The target was a two-component system response regulator from an Acidobacteriota bacterium, and the sequence used may represent only one of its domains.

Target sequence: MSAQRNILLIEDEASDALLIKRAFEKAGFDFKFWRLKHGEEAINYLSGVSPFDDRETHPLPDVILLDIKLPRRTGFEVLEWLRSQPPGLSRIPVVMLTSSRHSVDVNRAYDLRANGYLTKPDTAHQLQEMMMDFKKYWLHWNEQPEARAEVDQYRLR

The site spanned two helical stretches of the target, A14 to A27 and A124 to M131, together with the loop residues E13 and P121 to T123. It mixed hydrophobic side chains, including L18, L19 and M131, with charged ones, including E13, R22 and K26. The binder was a 69-residue miniprotein that faced this surface with its second and third helices.

Starting binder: NNPSLARMNPPDRRLMLFIMSLLDDFTAEHRAGQITRYDLRRLLRTFYRFARGLGNTDEMAEVERVWAE

Structure prediction before any mutation:
């Protein structure tokens, strides 16, 4: 019995979020998705600020799919903030999922320690390939960092 | 039953059927009030592009035309 992975999708365009979520679900991938609409909401969720203070209802993700163009705070601002946090948050894998192929954006994401950079699929084949590769890496091969709950008990606050 | 689908090689046909099944789901969700008309229309444009890339735009164009009516 494989462990279910929690994916936090940060995407302001509902149609893009729906496509990704449903395609993964219909392909039978054992992921559970949470979707947030803007960067400020993402920071509040990851910080555990109300209404996201119950981690049973709003678990920390195993991987974040992060768009660059977000209202309130950009994807780069969210990533930069996350990487400045204590290890329980700063180690969470972040894969950019965005329409931009511009090398400036790619380089900036990796400078901010993104773990990957994916462009949104333009074709059915690209969607299929992305889903299969994501499943293979995240469900089969990837080793996850230490869970936040274990790190938090050492903070004692 | 669909001549455009029958002409597709088997992997592309399976992928087209997968795409069509997603569209059916979103259409049902829209009828149930779970997604907005504007979100469905944006999804239809994406699925049209996907169908075009698979060489089956005639069927998707027909569905899109009927939906827009």
């Amino acid at each position: 019995m494989s462990a279910q992975r929690n994916i936090l999708l940060i995407e302001d365009e509902a149609s893009d979020a729906l496509l990704i979520k449903r395609a993964f679900e219909k392909a039978g991938f054992d992921f559970k998705f949470w979707r947030l609409k803007h960067g400020e909401e993402a920071i509040n969720y990851l910080s555990g600020v109300s209404p996201f203070d119950d981690r049973e209802t709003h678990p920390l993700p195993d991987v974040i799919l992060l768009d660059i163009k977000l209202p309130r705070r950009t994807g780069f601002e969210v990533l930069e903030w996350l990487r400045s946090q204590p290890p329980g948050l700063s180690r969470i894998p972040v894969v950019m999922l965005t329409s931009s192929r511009h090398s400036v954006d790619v380089n900036r994401a990796y400078d901010l320690r993104a773990n990957g950079y994916l462009t949104k699929p333009d074709t059915a084949h690209q969607l299929q390939e992305m889903m299969m590769d994501f499943k293979k890496y995240w469900l089969h091969w990837n080793e996850q960092p230490e869970a936040r709950a274990e790190v938090d008990q050492y903070r004692l606050r | 039953n669909n001549p455009s689908l029958a002409r597709m090689n088997p992997p592309d046909r399976r992928l087209m059927l997968f795409i069509m099944s997603l569209l059916d789901d979103f259409t049902a969700e829209h009828r149930a009030g779970q997604i907005t008309r504007y979100d469905l229309r944006r999804l239809l444009r994406t699925f049209y592009r996907f169908a075009r890339g698979l060489g089956n735009t005639d069927e998707m164009a027909e569905v899109e035309r009927v939906w827009a009516e």

All structures were computed, and every effect on binding reflects how a structure prediction model rated the interface, with nothing measured. Each candidate was made from, and compared with, the parent sequence, meaning the best design up to that point.

The first candidate combined S21E and F47W, and its predicted affinity was much lower. In the parent sequence, binder S21 lay against target K26, and binder F47 against target L19. Glutamate might complement the lysine, whereas tryptophan needs more room than phenylalanine, but the candidate could not be placed reliably and neither idea could be checked.

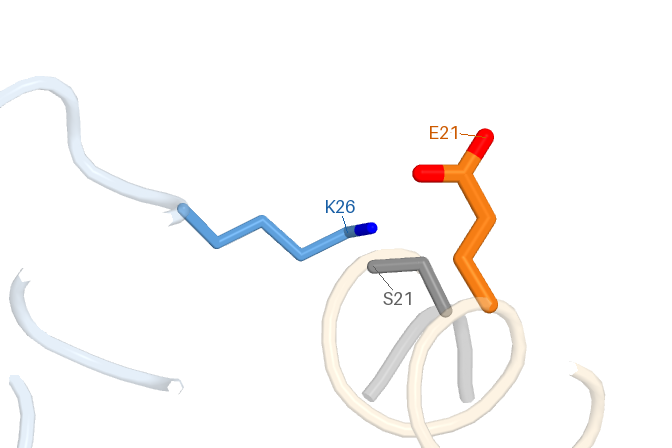
S21E beside target K26, with the variant laid onto the earlier pose, the old side chain in gray, the new one in orange and target residues in blue. Dashes in these pictures mark polar contacts in a single prediction; the text counts only contacts that most of the models share.

With D12I and F50Y, the modelled interaction became weaker. Binder D12 had formed a hydrogen bond to target H125, which isoleucine could only graze. Binder Y50 kept the phenylalanine's contacts with target D122, T123 and A124 and hydrogen-bonded to the backbone of target P121, but no longer rested on target L19. The new bond apparently did not make up for what was lost at the two positions.

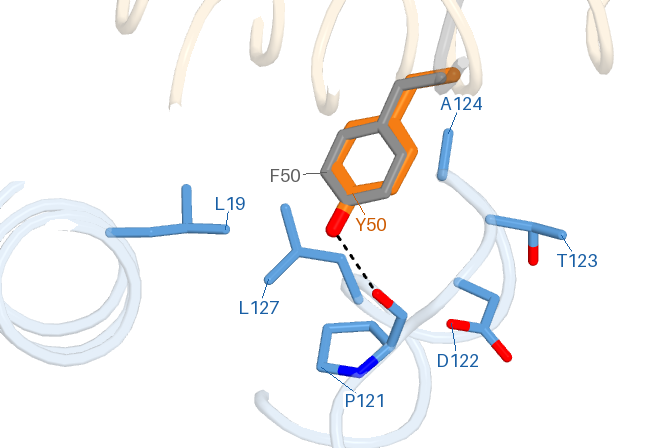
F50Y among target L19, P121 to A124 and L127.

L15T together with F26L scored far below the parent sequence. Binder L15 had leaned on target A124, H125 and Q128, and binder F26 had covered target L18 and R22. Both replacements were smaller, so a loss of hydrophobic coverage was a plausible cause, although there was no dependable model of the complex to confirm it.

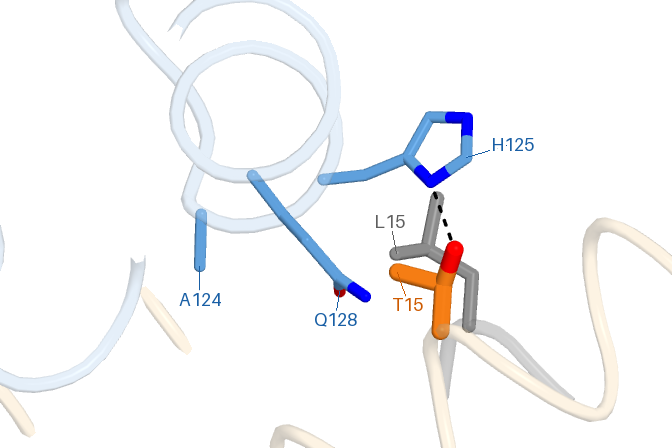
L15T beside target A124, H125 and Q128.

Pairing S21E with F50W was predicted to be very harmful. Binder E21 formed a salt bridge with target K26, while binder W50 kept the old contacts, reached target L127 and hydrogen-bonded to the backbone of target D122. Elsewhere, binder D25 gained a salt bridge to target R22, but binder F18 shifted from target A23 and M131 toward L127 and Q128, and binder D12 lost its bond to target H125. Attractive local contacts may thus have come at the expense of the second helix's fit.

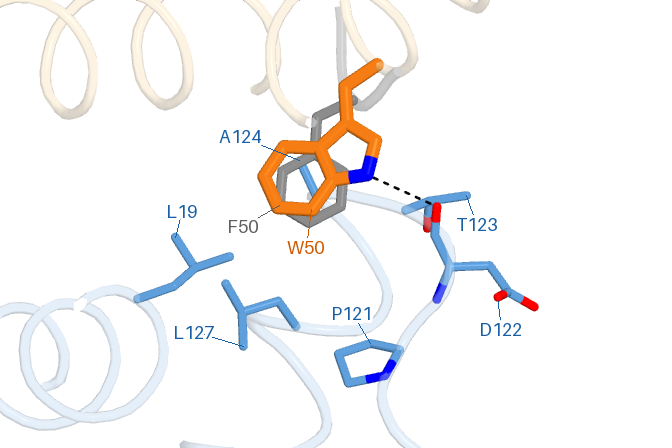
F50W among target L19, P121 to A124 and L127.

For L22F and R42Q, predicted affinity fell sharply. Binder L22 had nestled among target R22, A23 and K26, where a phenyl ring may have been too bulky. Binder R42 had formed a salt bridge with target E13, which neutral glutamine could not reproduce. The candidate's position on the target was uncertain, leaving both explanations tentative.

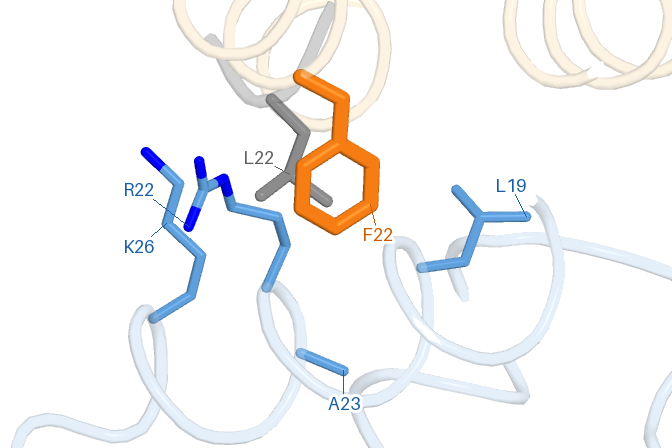
L22F beside target L19, R22, A23 and K26.

The candidate carrying F18Y and D25H also scored far below the parent sequence. Binder F18 had occupied a largely nonpolar patch formed by target A23, K26, A27 and M131, and binder D25 had paired with the charge of target K26. The edits brought a hydroxyl to the first position and removed the acid from the second. Either could have been costly, but no trustworthy arrangement emerged to distinguish them.

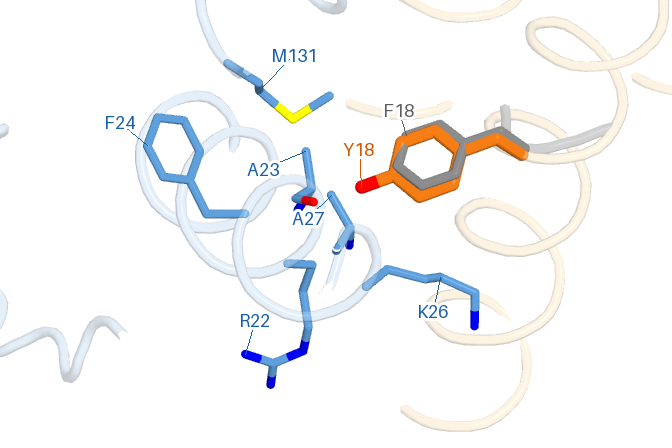
F18Y near target A23, K26, A27 and M131, with the variant laid onto the earlier pose.

F18W, R42H and T46M together made the modelled interaction much weaker. They enlarged the ring facing target A23 and M131, replaced the arginine paired with target E13 by a shorter, mostly neutral residue, and lengthened a side chain that had only brushed target L19. Without a reliable binding geometry, their separate effects remained unknown.

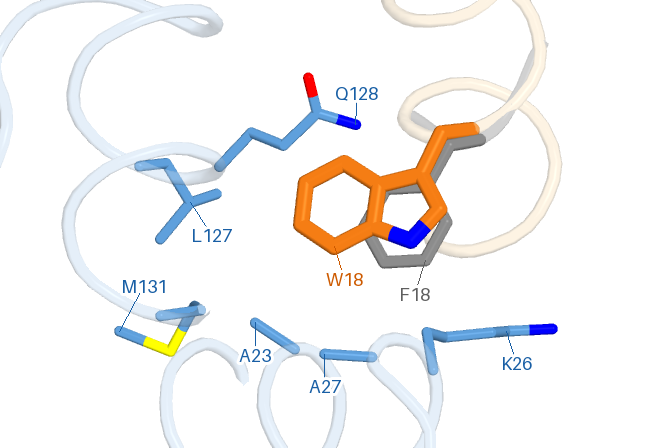
F18W near target A23, K26, A27 and M131.

The combination of Y38R, F50M and V66N gave a much lower predicted affinity. Binder Y38 had made no lasting contact, whereas R38 formed a salt bridge with target E13. Binder M50 touched target D122, T123, A124 and L127 but lost L19, suggesting that a flexible chain filled this space less well than a ring. Binder position 66 stayed clear of the target, although a polar asparagine there might have unsettled the fourth helix.

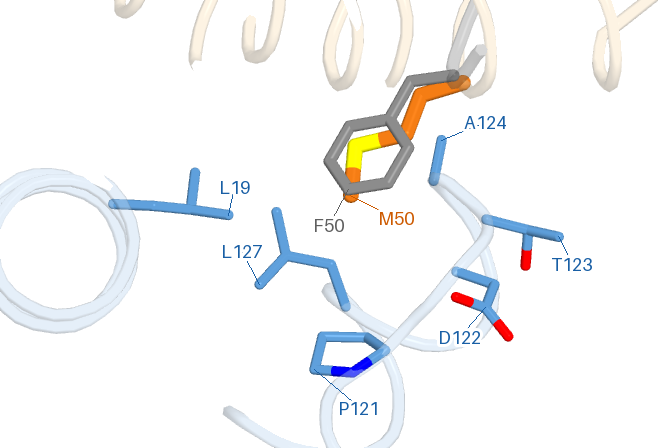
F50M among target L19, P121 to A124 and L127.

A candidate with D12V, L15F and F50W scored well below the parent sequence, by a large margin. Valine could not keep the side-chain hydrogen bond from binder D12 to target H125, and the other edits enlarged two binder residues that both lay on target A124. Crowding was conceivable, but the complex was too uncertain to show it.

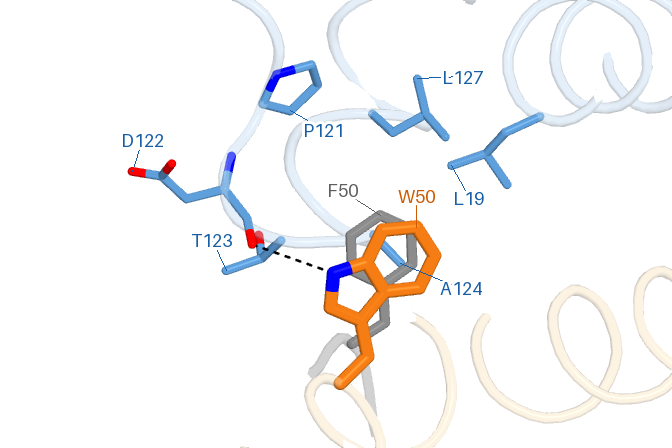
F50W beside target L19, P121 to A124 and L127.

When Y38R was combined with R49Y, predicted affinity was higher. Binder R38 again reached target E13, adding a second positive partner alongside binder R42. Binder position 49 only skimmed target D122, before and after the edit. Binder F50 also gained contact with target P121 and L127, and binder R42 with target S15. The salt bridge was a likely contributor, though it was never tested alone, and its presence in the earlier Y38R candidate suggested that F50M or V66N had caused that loss. Both edits were carried forward into the new parent sequence.

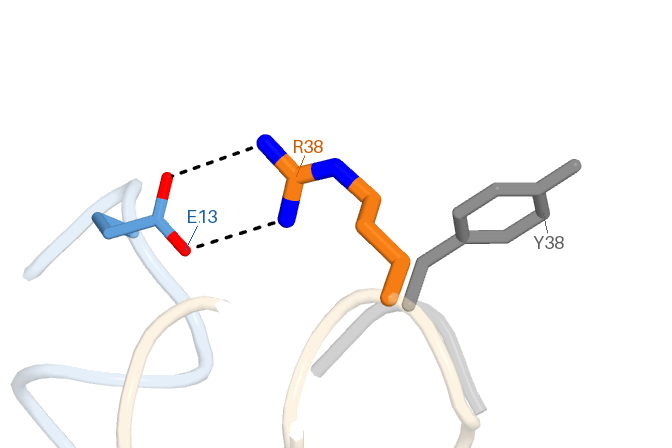
Y38R beside target E13.

D39V with R42H was predicted to be strongly harmful. Binder D39 had touched target L18 and sat close to the like charge of target E13, so valine might have relieved a repulsion. Histidine, however, was a poor substitute for binder R42, which had lain along target E13 and S15 and paired with the glutamate. No binding mode could be assigned with confidence, so the cause stayed unresolved.

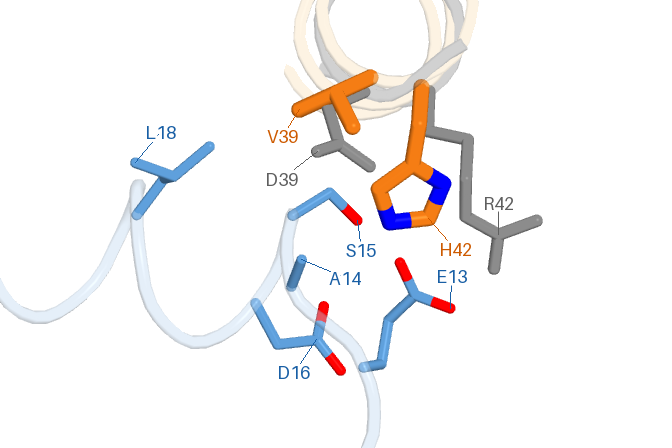
R42H and D39V near target E13 to D16 and L18, with the variant laid onto the earlier pose.

The edits E29D and D39H lowered predicted affinity. Binder D29, though shorter than glutamate, kept the salt bridge to target R22. Binder H39 removed the like-charge pairing with target E13 and touched target A14 in place of L18. These contacts did not clearly explain the decline, but removing an apparent repulsion had not been enough to improve the design.

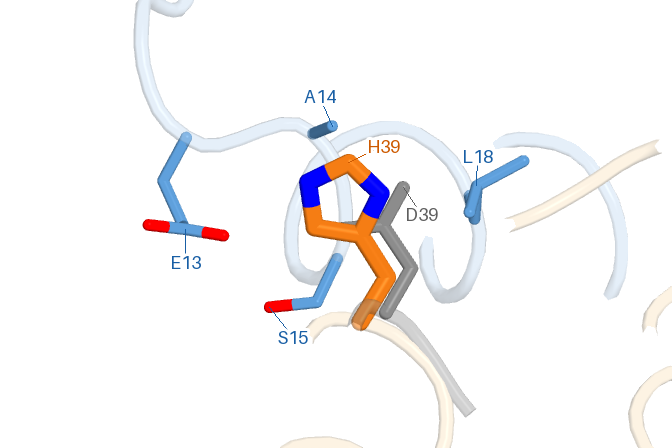
D39H near target E13, A14, S15 and L18.

With R42N and F50H, the modelled interaction weakened greatly. Asparagine lacked the reach and charge that binder R42 had offered target E13. Histidine put a smaller, more polar ring where binder F50 had bridged target L19, P121 to A124 and L127. Both losses were chemically plausible, although the candidate found no well-defined place on the target.

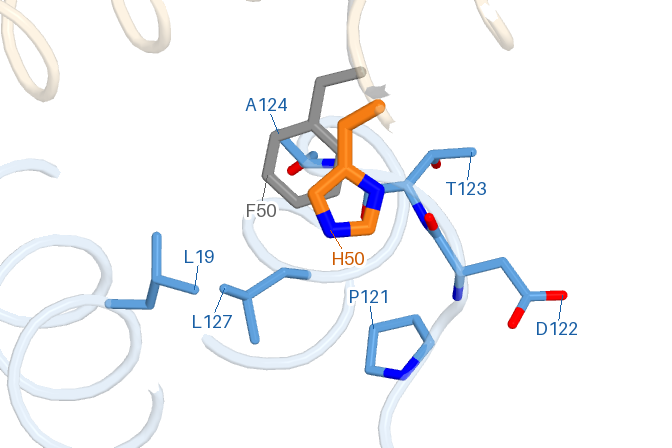
F50H among target L19, P121 to A124 and L127.

R38K and F50H likewise scored far below the parent sequence. Lysine preserved the positive charge with which binder R38 had met target E13, while histidine again replaced the broadly engaged binder F50. Placement was once more unreliable. The shared edit cast suspicion on F50H, without clearing the lysine.

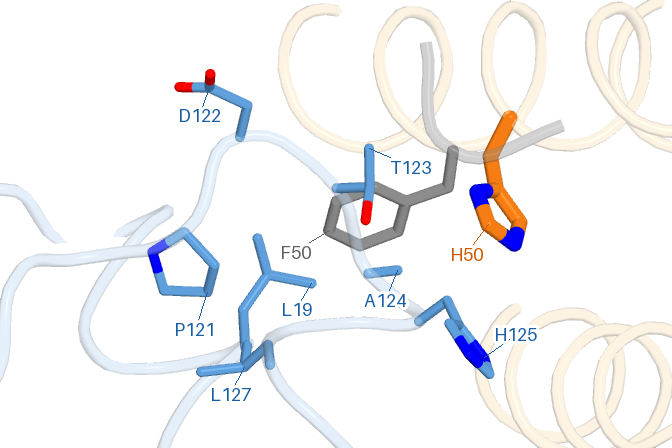
F50H beside target L19, P121 to H125 and L127.

For F18M, L22Q and I35M, predicted affinity was far lower. The binder adopted a different pose, in which its residue 18 left target A23, K26 and M131 for L19, T123 and A124. Binder residue 22 moved from target R22, A23 and K26 to A124, and binder residue 35 gave up target L18 for a faint contact with R22. The original hydrophobic side chains had probably helped, as a group, to hold the binder in register.

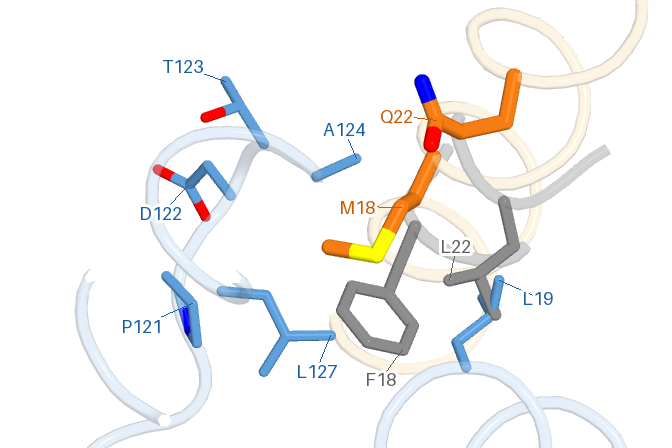
F18M and L22Q near target L19, P121 to A124 and L127, with the old binder laid onto the new pose.

L40Y, R41K and T46I were together predicted to be helpful. Binder positions 40 and 41 made no persistent target contact in either form. Binder T46 had scarcely reached target L19, whereas I46 sat against it. Isoleucine keeps the branched shape of threonine but replaces its hydroxyl with hydrocarbon, which suits a leucine neighbour. This was the most direct explanation, though indirect effects of the other edits could not be excluded, and all three were retained.

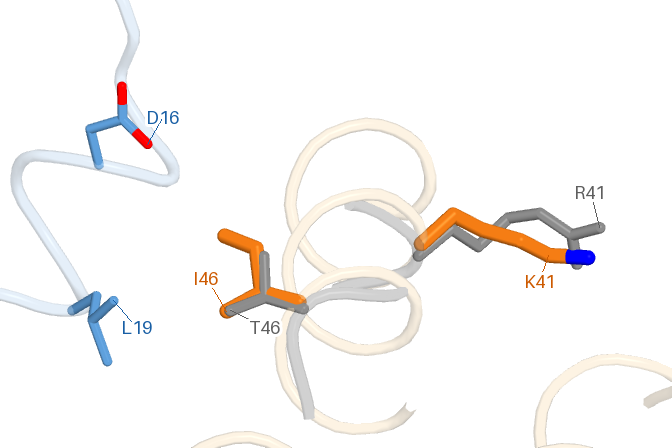
T46I and R41K with target D16 and L19.

This candidate was the best overall. It carried Y38R, L40Y, R41K, T46I and R49Y, scored far above the starting design and had a confidently predicted interface.

Final binder: NNPSLARMNPPDRRLMLFIMSLLDDFTAEHRAGQITRRDYKRLLRIFYYFARGLGNTDEMAEVERVWAE

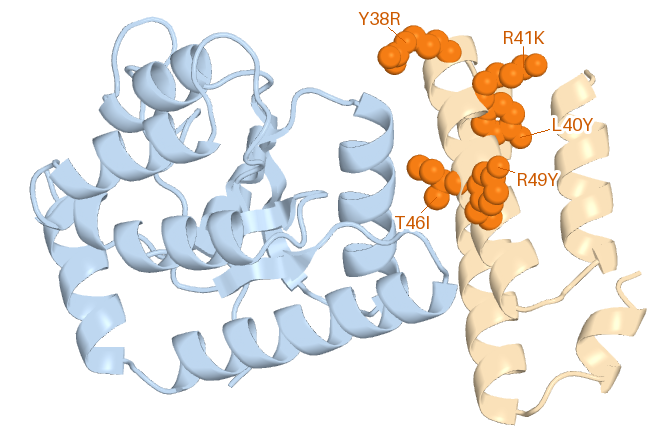
The whole final complex, with the target in pale blue, the binder in pale orange and side chains that differ from the start as orange spheres.

Overall, the predictions favored a hydrophobic centre flanked by complementary charges. Binder F26, I46, F47 and F50 surrounded target L19, with F50 also spanning the target's P121 to T123 loop. Binder L15, I19 and L54 covered target A124, binder F18 and L22 met the surface around target A23, and binder I35 and L43 lay on target L18. At the edges, the favored design offered arginines at 38 and 42 to target E13, acids at 25 and 29 to target K26 and R22, and hydrogen bonds from D12 and S21 to target H125 and K26.

The predictions argued against resizing or adding polarity to the established hydrophobic residues, particularly binder F18, L22 and F50, and against giving up binder R42 or D12. Since edits always came in groups, these cautions were inferences from recurring patterns. Both predicted gains came from leaving the existing interface residues in place while adding a suitable contact, charged or hydrophobic, at a position that had made little or none.